User: One face of this target sets greasy side chains among charges of both signs on its helices, with glycine-containing loops alongside. A binder must cover the grease without stranding the charges. The target is a TauD/TfdA-like domain-containing protein from leotiomyceta, and the starting binder is a nanobody.
Target sequence: MSSLLTQIRTHGFCFIDAMPATPEATESLLKSIGPIRETHYGGFYDFTSDLSLKDTAYTSEALEPHTDNTYFTEPAGLQALHMLSHTEGTGGESSLVDGFNAATQLYVEDRDAYIVLAEMGVYAHASGNEGISIQPSHAFPTLNHDPEGGYLTQVRWNNADRAGIAADLKDVERWYDAAAKFDAILNDPKNVYWFRLQPGCMVIFDNWRVLHGRASFTGKRRMCGGYIPRDDFISKYRSVALEKEDVAFSTVTG
Starting nanobody: QVQLVESGGGLAKPGGSLRLSCVATGTNFSIRVGGWYRQAPGKDRELVAEIFASGLILYADSVKGRFTISRDDAKNAVYLQMSDLKSEDTAVYYCNIYVRIRSGGYWSLLDYWGQGTRVTVSS

Folding the sequences together gives this model.
């Protein structure tokens, strides 16, 4: 536990190998970290996408780098993904991008663009699900910083969930210009770590730091996983990975 | 609508100190980012220090440990305390600020530059 959470805090993600390729083992591991987040869409998930019997032009769309849950005031702290099987097809490679490194690169390349993404609020909305409409308490900037230490603490980036920019019309254009530069950095192959999930290998990543995506795929693919709330993740890390004195200090400073 | 008043420049000896001030005036705004740039004769303008409303502070390597940037939101001011001054610190220093200002039903993010204040460090 200490090694797992320390790796996630240090690098943004961790792999767990040689685990049973079952939903029960995956859920039990997540519950050992903290309570699995429950929403109107459920908690722990286990679903199969079946594209094996479609014509040759039918594929699942690739997913660009993004963070999940931007339509909540608190996006989930951890996301876990475990591919239980993939048969009768190909593709579906996973991608990770270090959003903090990408933000640093943005600052070096275009300081104005960084400031725009750090200071202009963005509304988010989940809609199109049957009768469900979810939005956060207020607009949040793409790049969020700790008010005392000034460090980058959270990246919020999801093109599908963006509802609008909290700005005058000319500032909306300024925001989209900055966003395009960040998008280019997130999609630069030098910044993207590609890997293939295997049964018995699970990935867990910091959803406030790491952006994730997926290549298109064909065939029959069974996935399970879930989310751990941010405060449950950080509280567990403090309790198992830090010395007693360090825990007291981190509780005061965050 | 926002006006900047820079002050605190002038002559200093090596090892001396100066304090630059940048005061923003206007209505219905808040400073989000404050910064100081400098331009020596024949050189490009370079970032010296900046401070975000979040508390993030960044310094150029050439001034780390010698210069301190600060802000006073009640006075709408950004300060640069320069200590242990060296001849290579001789330049025109420019205040740069980003403000949020209310315009109609929305906030705008605008940036302003000061006119510059000269700092000369010589024996």
């Amino acid at each position: 536990m200490s090694s797992l959470l320390t790796q996630i805090r240090t690098h943004g993600f961790c792999f767990i190998d040689a685990m049973p390729a079952t939903p029960e083992a995956t859920e039990s591991l997540l519950k050992s970290i903290g309570p699995i987040r429950e929403t109107h869409y459920g908690g722990f998930y286990d679903f199969t996408s079946d594209l094996s019997l479609k014509d040759t032009a039918y594929t699942s769309e690739a997913l660009e780098p993004h963070t999940d849950n931007t339509y909540f005031t608190e996006p989930a702290g951890l996301q876990a993904l475990h591919m239980l099987s993939h048969t009768e097809g190909t593709g579906g490679e996973s991608s990770l991008v270090d959003g903090f490194n990408a933000a640093t690169q943005l600052y070096v390349e275009d300081r104005d663009a960084y400031i725009v993404l750090a200071e202009m609020g963005v509304y988010a909305h989940a809609s199109g699900n049957e009768g469900i409409s979810i939005q956060p308490s207020h607009a949040f900037p793409t790049l969020n910083h700790d008010p005392e230490g000034g460090y980058l603490t959270q990246v919020r980036w999801n093109n599908a969930d963006r509802a609008g920019i909290a700005a005058d019309l000319k500032d909306v254009e300024r925001w989209y210009d900055a966003a395009a530069k960040f998008d280019a950095i997130l999609n630069d192959p030098k910044n993207v770590y590609w890997f293939r999930l295997q049964p018995g290998c699970m990935v867990i990543f910091d959803n406030w730091r790491v952006l994730h995506g997926r290549a298109s795929f064909t065939g029959k693919r069974r996935m399970c996983g879930g989310y751990i709330p941010r405060d449950d993740f950080i509280s567990k890390y403090r309790s198992v990975a830090l010395e007693k004195e360090d825990v007291a200090f981190s509780t005061v400073t965050g | 609508q926002v006006q900047l008043v820079e002050s605190g420049g002038g002559l200093a000896k090596p090892g001396g100190s100066l304090r630059l001030s940048c005061v923003a005036t206007g209505t219905n705004f808040s400073i989000r980012v404050g910064g100081w740039y400098r331009q020596a004769p024949g050189k490009d303008r370079e970032l010296v220090a900046e401070i975000f409303a979040s508390g993030l502070i960044l310094y150029a390597d050439s001034v780390k440990g010698r210069f301190t940037i600060s802000r006073d939101d009640a006075k709408n001011a950004v300060y640069l305390q320069m200590s242990d001054l060296k001849s290579e610190d001789t330049a025109v220093y420019y205040c740069n600020i980003y403000v949020r200002i209310r315009s109609g039903g929305y906030w705008s993010l605008l940036d302003y530059w000061g006119q510059g204040t000269r700092v000369t460090v010589s024996s």
How should I read residue numbers and claims about binding here?

Reply: Numbers run sequentially along each chain, not in an antibody scheme. Every structure, contact and binding outcome here is computed; nothing has been measured. Whether any of these designs really binds is unknown.

User: Let's begin in CDR3 with Y98W. What does Y98 do, and what does the edit change?

Reply: In the starting model, the nanobody's Y98 hydrogen-bonds to target D112 and rests against I115, both on a helix. The variant's predicted affinity is essentially unchanged, so Y98 stays in the working design. W98 touches D112, I115 and R174, but the hydrogen bond to D112 is gone. Elsewhere, N96 loses its hydrogen bond to R111, L109 its contact with V116, and D111 its salt bridge with R174. Perhaps the larger aromatic surface offsets those losses.

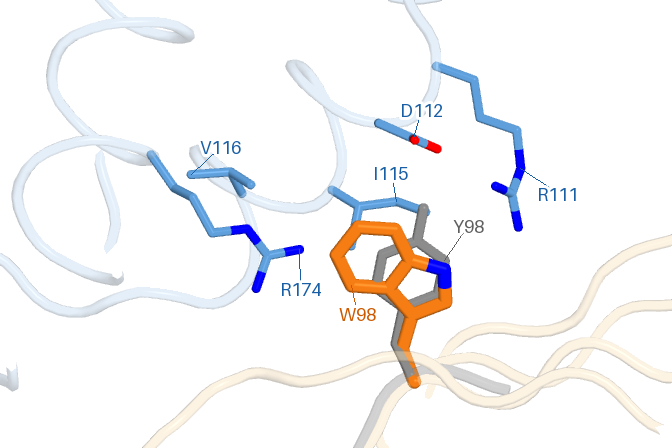
Y98W beside target residues R111, D112, I115, V116 and R174, with the old side chain in gray, the new one in orange and the target in blue. Dashes in these pictures mark polar contacts in a single prediction; a bond that most other predictions lack is treated as absent in the text.

User: Now CDR2. S54 lies against H145, on a target strand. What about S54V?

Reply: This variant is predicted to bind more tightly than the working design, so V54 is carried forward. It keeps the contact with H145 and gains a backbone-to-backbone hydrogen bond with G150, in a neighboring loop. Valine is also bulkier and greasier than serine, which probably suits this contact better.

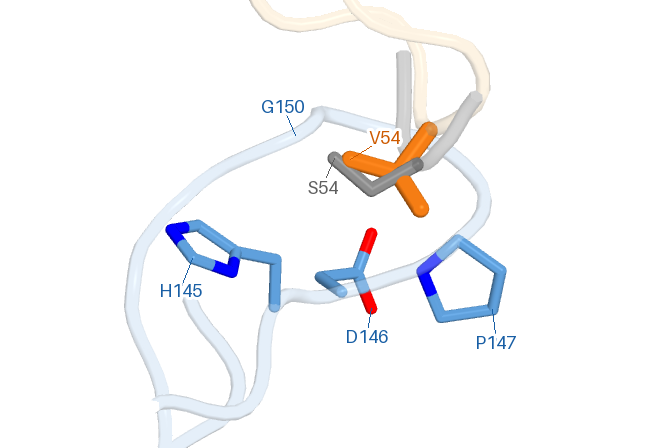
S54V beside target residues H145, D146, P147 and G150.

User: With V54 in place, consider R32H in CDR1. What is R32 doing?

Reply: R32 lies along E119 on the target helix and forms a salt bridge with it, positive against negative. With histidine, predicted affinity decreases sharply, and R32 is kept. The model no longer settles on a reliable placement for the binder, so there are no new contacts to interpret. A likely factor is charge: histidine is often neutral near physiological pH, making it a less dependable partner for E119.

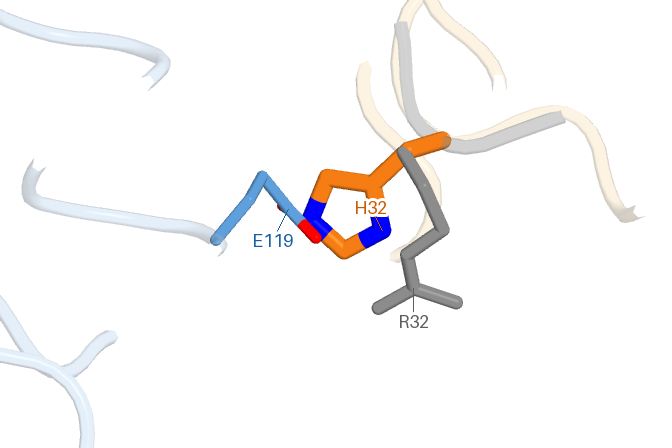
R32H laid onto the earlier design's pose, beside target residue E119.

User: Back to position 98, where Y98 still bonds to D112 and touches I115. Y98F removes only the hydroxyl group. Does that matter?

Reply: The variant is predicted to bind far more weakly, and Y98 remains. Yet F98 still touches D112 and I115, and nearby W107 even gains contacts with M120, A166 and D168. The hydrogen bond to D112 is lost, but W98 lacked it too, at no net predicted cost. The contacts therefore don't explain the size of this drop.

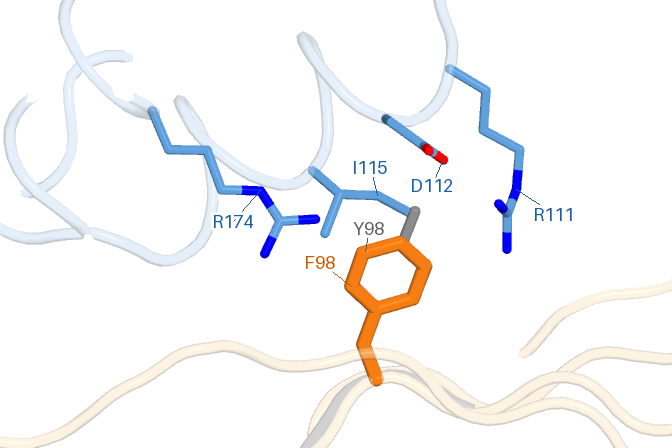
Y98F beside target residues R111, D112, I115 and R174.

User: And V33A in CDR1? V33 rests against I115.

Reply: Predicted affinity decreases greatly, so V33 stays. The modelled complex loses its well-defined arrangement, leaving no dependable contacts for A33. Alanine is smaller and covers less greasy surface, which may leave I115 poorly matched.

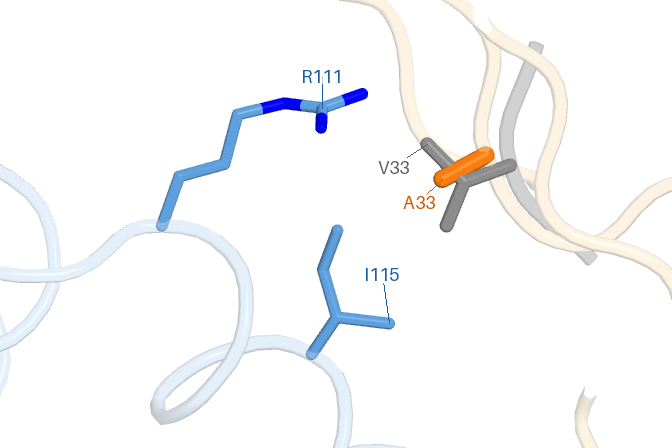
V33A beside target residues R111 and I115.

User: Next, three edits together: G55A in CDR2, with Y98P and L109Y in CDR3. What do the old residues touch?

Reply: G55 only grazes G149 and G150. Y98 has its hydrogen bond to D112 and its contact with I115. L109 nestles against V116, E119 and M120, while its backbone hydrogen-bonds to R174. The combined variant is predicted to bind much more weakly, and none of the three edits is kept. No trustworthy pose emerges, so new contacts can't be assigned. Proline removes tyrosine's aromatic ring and hydroxyl, a plausible problem, but the trio can't show which edit does the damage.

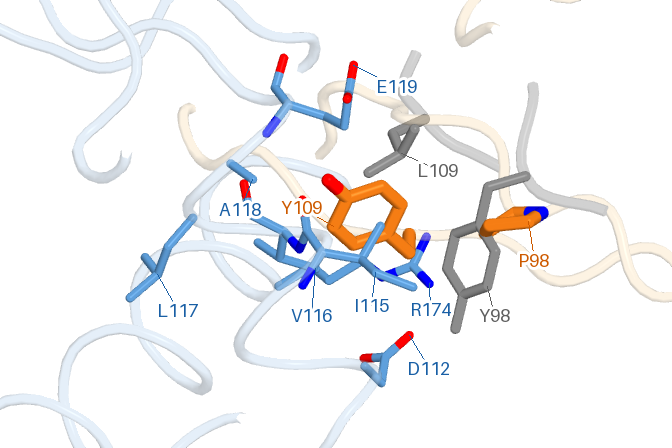
L109Y and Y98P laid onto the earlier design's pose, beside target residues D112, I115, V116, L117, A118, E119 and R174.

User: Here is another trio: F52W in CDR2, with Y98W and S108R in CDR3. What do they replace?

Reply: In the working design F52 rests against I115, Y98 bonds to D112 and touches I115, and S108 hydrogen-bonds to D171. This variant is predicted to bind more tightly, and all three edits are carried forward. W52 now reaches Y114, I115 and A118, while W98 touches D112, I115 and V116. R108 forms a salt bridge with D171 and also contacts D168 and K170, although K170 carries the same charge. Framework residue L47 gains contact with R111. Broader aromatic cover and the new charge pair are plausible contributors. Y98W alone made little difference in the starting design, but that doesn't divide the credit here.

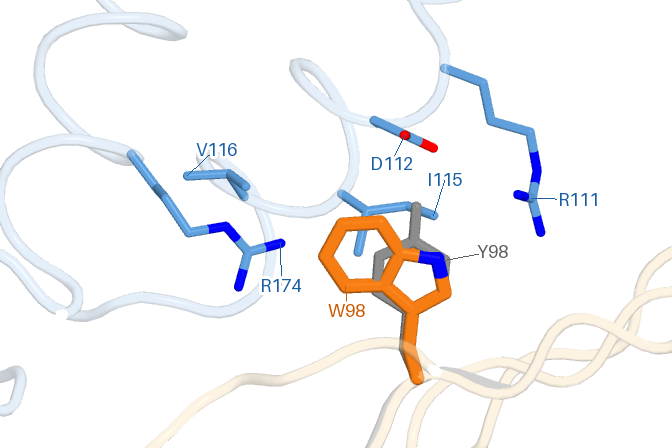
Y98W, from the variant that also carries F52W and S108R, beside target residues R111, D112, I115, V116 and R174.

User: The working design now has W52, V54, W98 and R108. At position 50 in CDR2, E50 hydrogen-bonds to Y107, lies against Y107 and R111, and forms a salt bridge with R111. What does E50D do?

Reply: Predicted affinity increases, and D50 joins the working design. The shorter acid keeps both the hydrogen bond to Y107 and the salt bridge with R111. W52 now hydrogen-bonds to Y107 and lies against it, and V54 touches G150. Aspartate's smaller size may make room for these neighbors while preserving the negative charge.

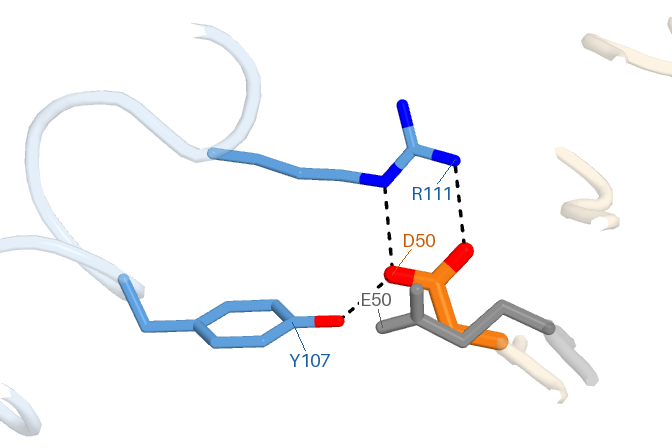
E50D beside target residues Y107 and R111.

User: Suppose that acid becomes a greasy residue of similar size: D50V?

Reply: D50 holds Y107 by a hydrogen bond and R111 by a salt bridge. The valine variant is predicted to bind far more weakly, so D50 stays. V50 only skims R111. W52 loses its hydrogen bond to Y107, and N96 loses its own to R111. Valine has no charge to offer R111, which is the likeliest reason.

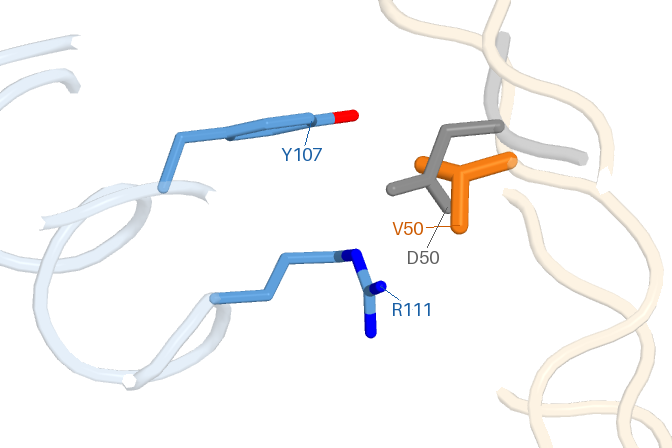
D50V beside target residues Y107 and R111.

User: Could an aromatic side chain with a hydroxyl group replace D50's links to Y107 and R111? Take D50Y.

Reply: The model predicts a large loss of affinity, and D50 is retained. It gives no dependable placement, so Y50's contacts can't be read. Tyrosine is much larger and normally uncharged, so both bulk and the missing negative charge may count against it.

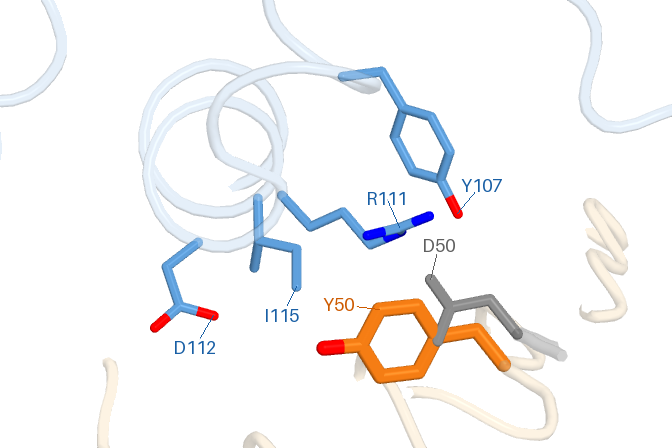
D50Y beside target residues Y107, R111, D112 and I115.

User: What about D50H, which is polar and can still hydrogen-bond? The same Y107 and R111 contacts are at stake.

Reply: It is predicted to bind much more weakly, and D50 remains. H50 does keep a hydrogen bond to Y107 and rests against it, but its contact with R111 disappears, as does Y37's packing there. W52 trades its Y107 contacts for E119. Histidine is neutral or positive, never negative, so it can't replace the salt bridge to R111.

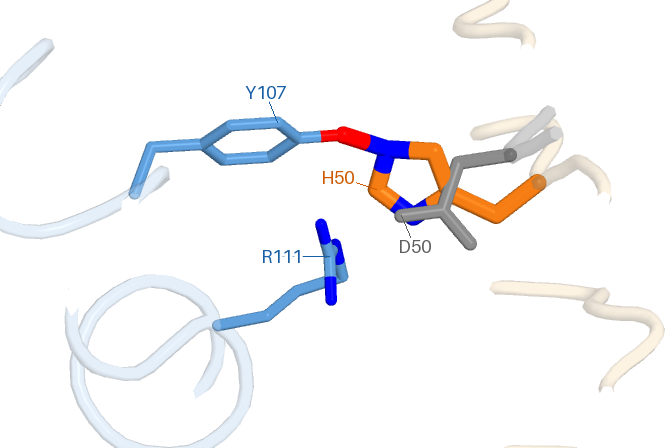
D50H beside target residues Y107 and R111.

User: Now three CDR2 edits at once: D50E, G55P and L56A. D50 engages Y107 and R111, G55 sits near G149 and G150, and L56 touches G150. How does the set fare?

Reply: The variant is predicted to bind more weakly, a plain loss rather than a drastic one, and none of the edits is kept. E50 retains the hydrogen bond to Y107 and the salt bridge with R111. P55 meets E148, and A56 still touches G150. D111 also gains a salt bridge with R174, but W52 loses its contacts with Y107, and V54 loses its backbone hydrogen bond with G150. Glutamate's extra length may crowd W52, in line with the earlier E50D comparison, but the shares of G55P and L56A remain unknown.

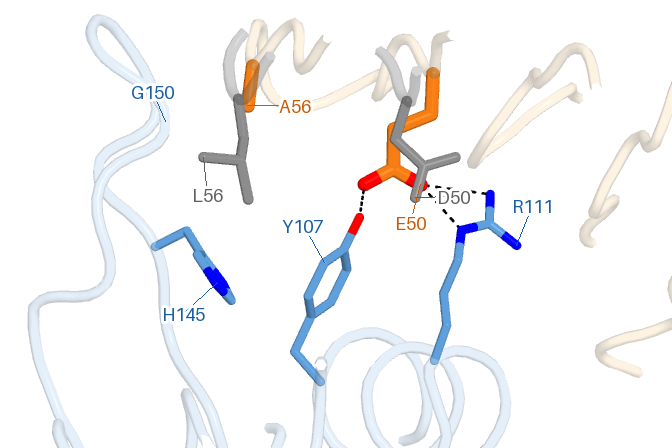
D50E and L56A, from the variant that also carries G55P, beside target residues Y107, R111, H145 and G150.

User: What if position 50 has no side chain beyond hydrogen, as in D50G? That removes the group facing Y107 and R111.

Reply: Predicted affinity falls steeply, and D50 stays. G50 makes no lasting contact with the target. Y37 no longer rests against R111, while W52 loses its hydrogen bond to Y107 and its contact with A118. Glycine frees space but supplies no charge, so room alone doesn't seem to be enough.

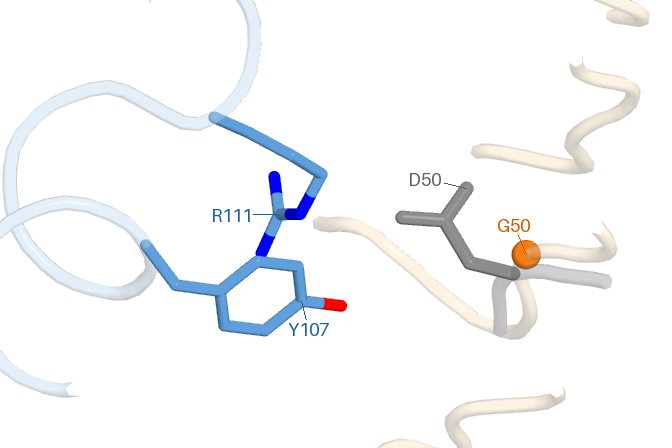
D50G beside target residues Y107 and R111.

User: Consider R32Y in CDR1, L56F in CDR2 and W98K in CDR3 together. What are they replacing?

Reply: R32 pairs with E119, L56 touches G150, and W98 covers D112, I115 and V116. The triple variant is predicted to bind far more weakly, so all three original residues remain. With no reliable pose, the new contacts are unknown. R32Y gives up a positive charge facing E119, and W98K gives up aromatic surface near I115. Either could hurt, but the combination doesn't separate them from L56F.

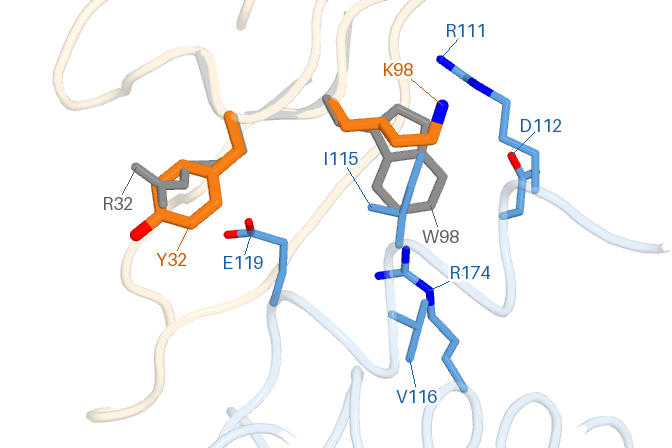
W98K and R32Y laid onto the earlier design's pose, beside target residues R111, D112, I115, V116, E119 and R174.

User: And D50W, a large aromatic in place of the acid that contacts Y107 and R111?

Reply: This variant, too, is predicted to bind much more weakly, and D50 is kept. The model offers no settled arrangement from which to read W50's contacts. Tryptophan is bulky and has no negative charge for R111, a likely double mismatch.

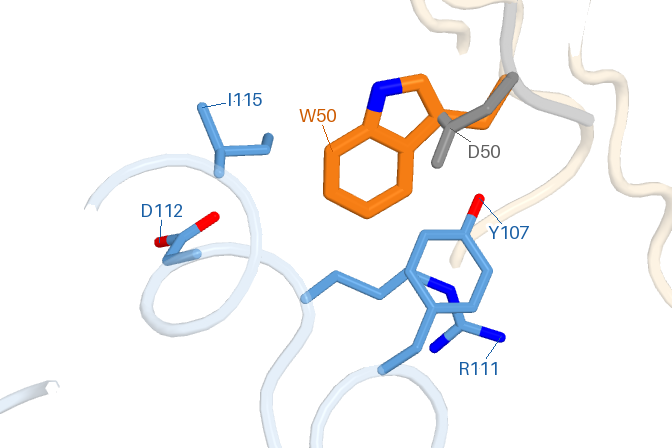
D50W beside target residues Y107, R111, D112 and I115.

User: Which design is best overall, then?

Reply: It is the one carrying E50D, F52W, S54V, Y98W and S108R, predicted to bind far more tightly than the starting nanobody.
Final nanobody: QVQLVESGGGLAKPGGSLRLSCVATGTNFSIRVGGWYRQAPGKDRELVADIWAVGLILYADSVKGRFTISRDDAKNAVYLQMSDLKSEDTAVYYCNIWVRIRSGGYWRLLDYWGQGTRVTVSS

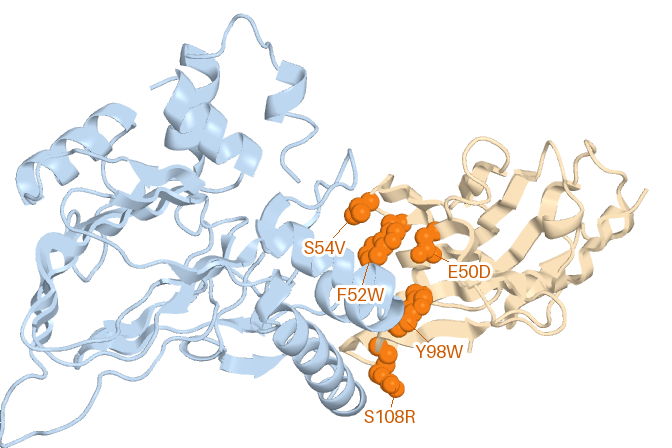
The whole final complex, with the target in pale blue, the binder in pale orange and the side chains that differ from the start as orange spheres.

User: What does this target want from a binder?

Reply: Above all, the predictions favor a compact acid at position 50, facing R111 and Y107. Aspartate does better than glutamate, while valine, tyrosine, histidine, glycine and tryptophan all cost a great deal.

In CDR1, they favor keeping R32 opposite E119 and V33 against I115. Histidine at 32 and alanine at 33 each do badly alone; tyrosine at 32 was seen only in a losing combination.

In CDR2, valine at 54 is favored beside H145 and G150. Tryptophan at 52 gives broad aromatic contact around Y107, Y114, I115 and A118, but its benefit was never isolated. Changes at G55 and L56 appear only in weaker combinations, so caution is sensible there, not a firm rule.

In CDR3, position 98 accepts tyrosine or tryptophan near D112 and I115, but not phenylalanine, for reasons the contacts leave unclear. Proline and lysine there appeared only in losing combinations. Arginine at 108 can pair with D171, though its separate value is unknown and K170 is an unfavorable neighbor. L109 covers V116, E119 and M120, and its only replacement, tyrosine, came within a losing trio.

The broad lesson is to match the charges at R111 and E119, cover the grease around I115, and avoid trading the acid at 50 for bulk, grease or empty space.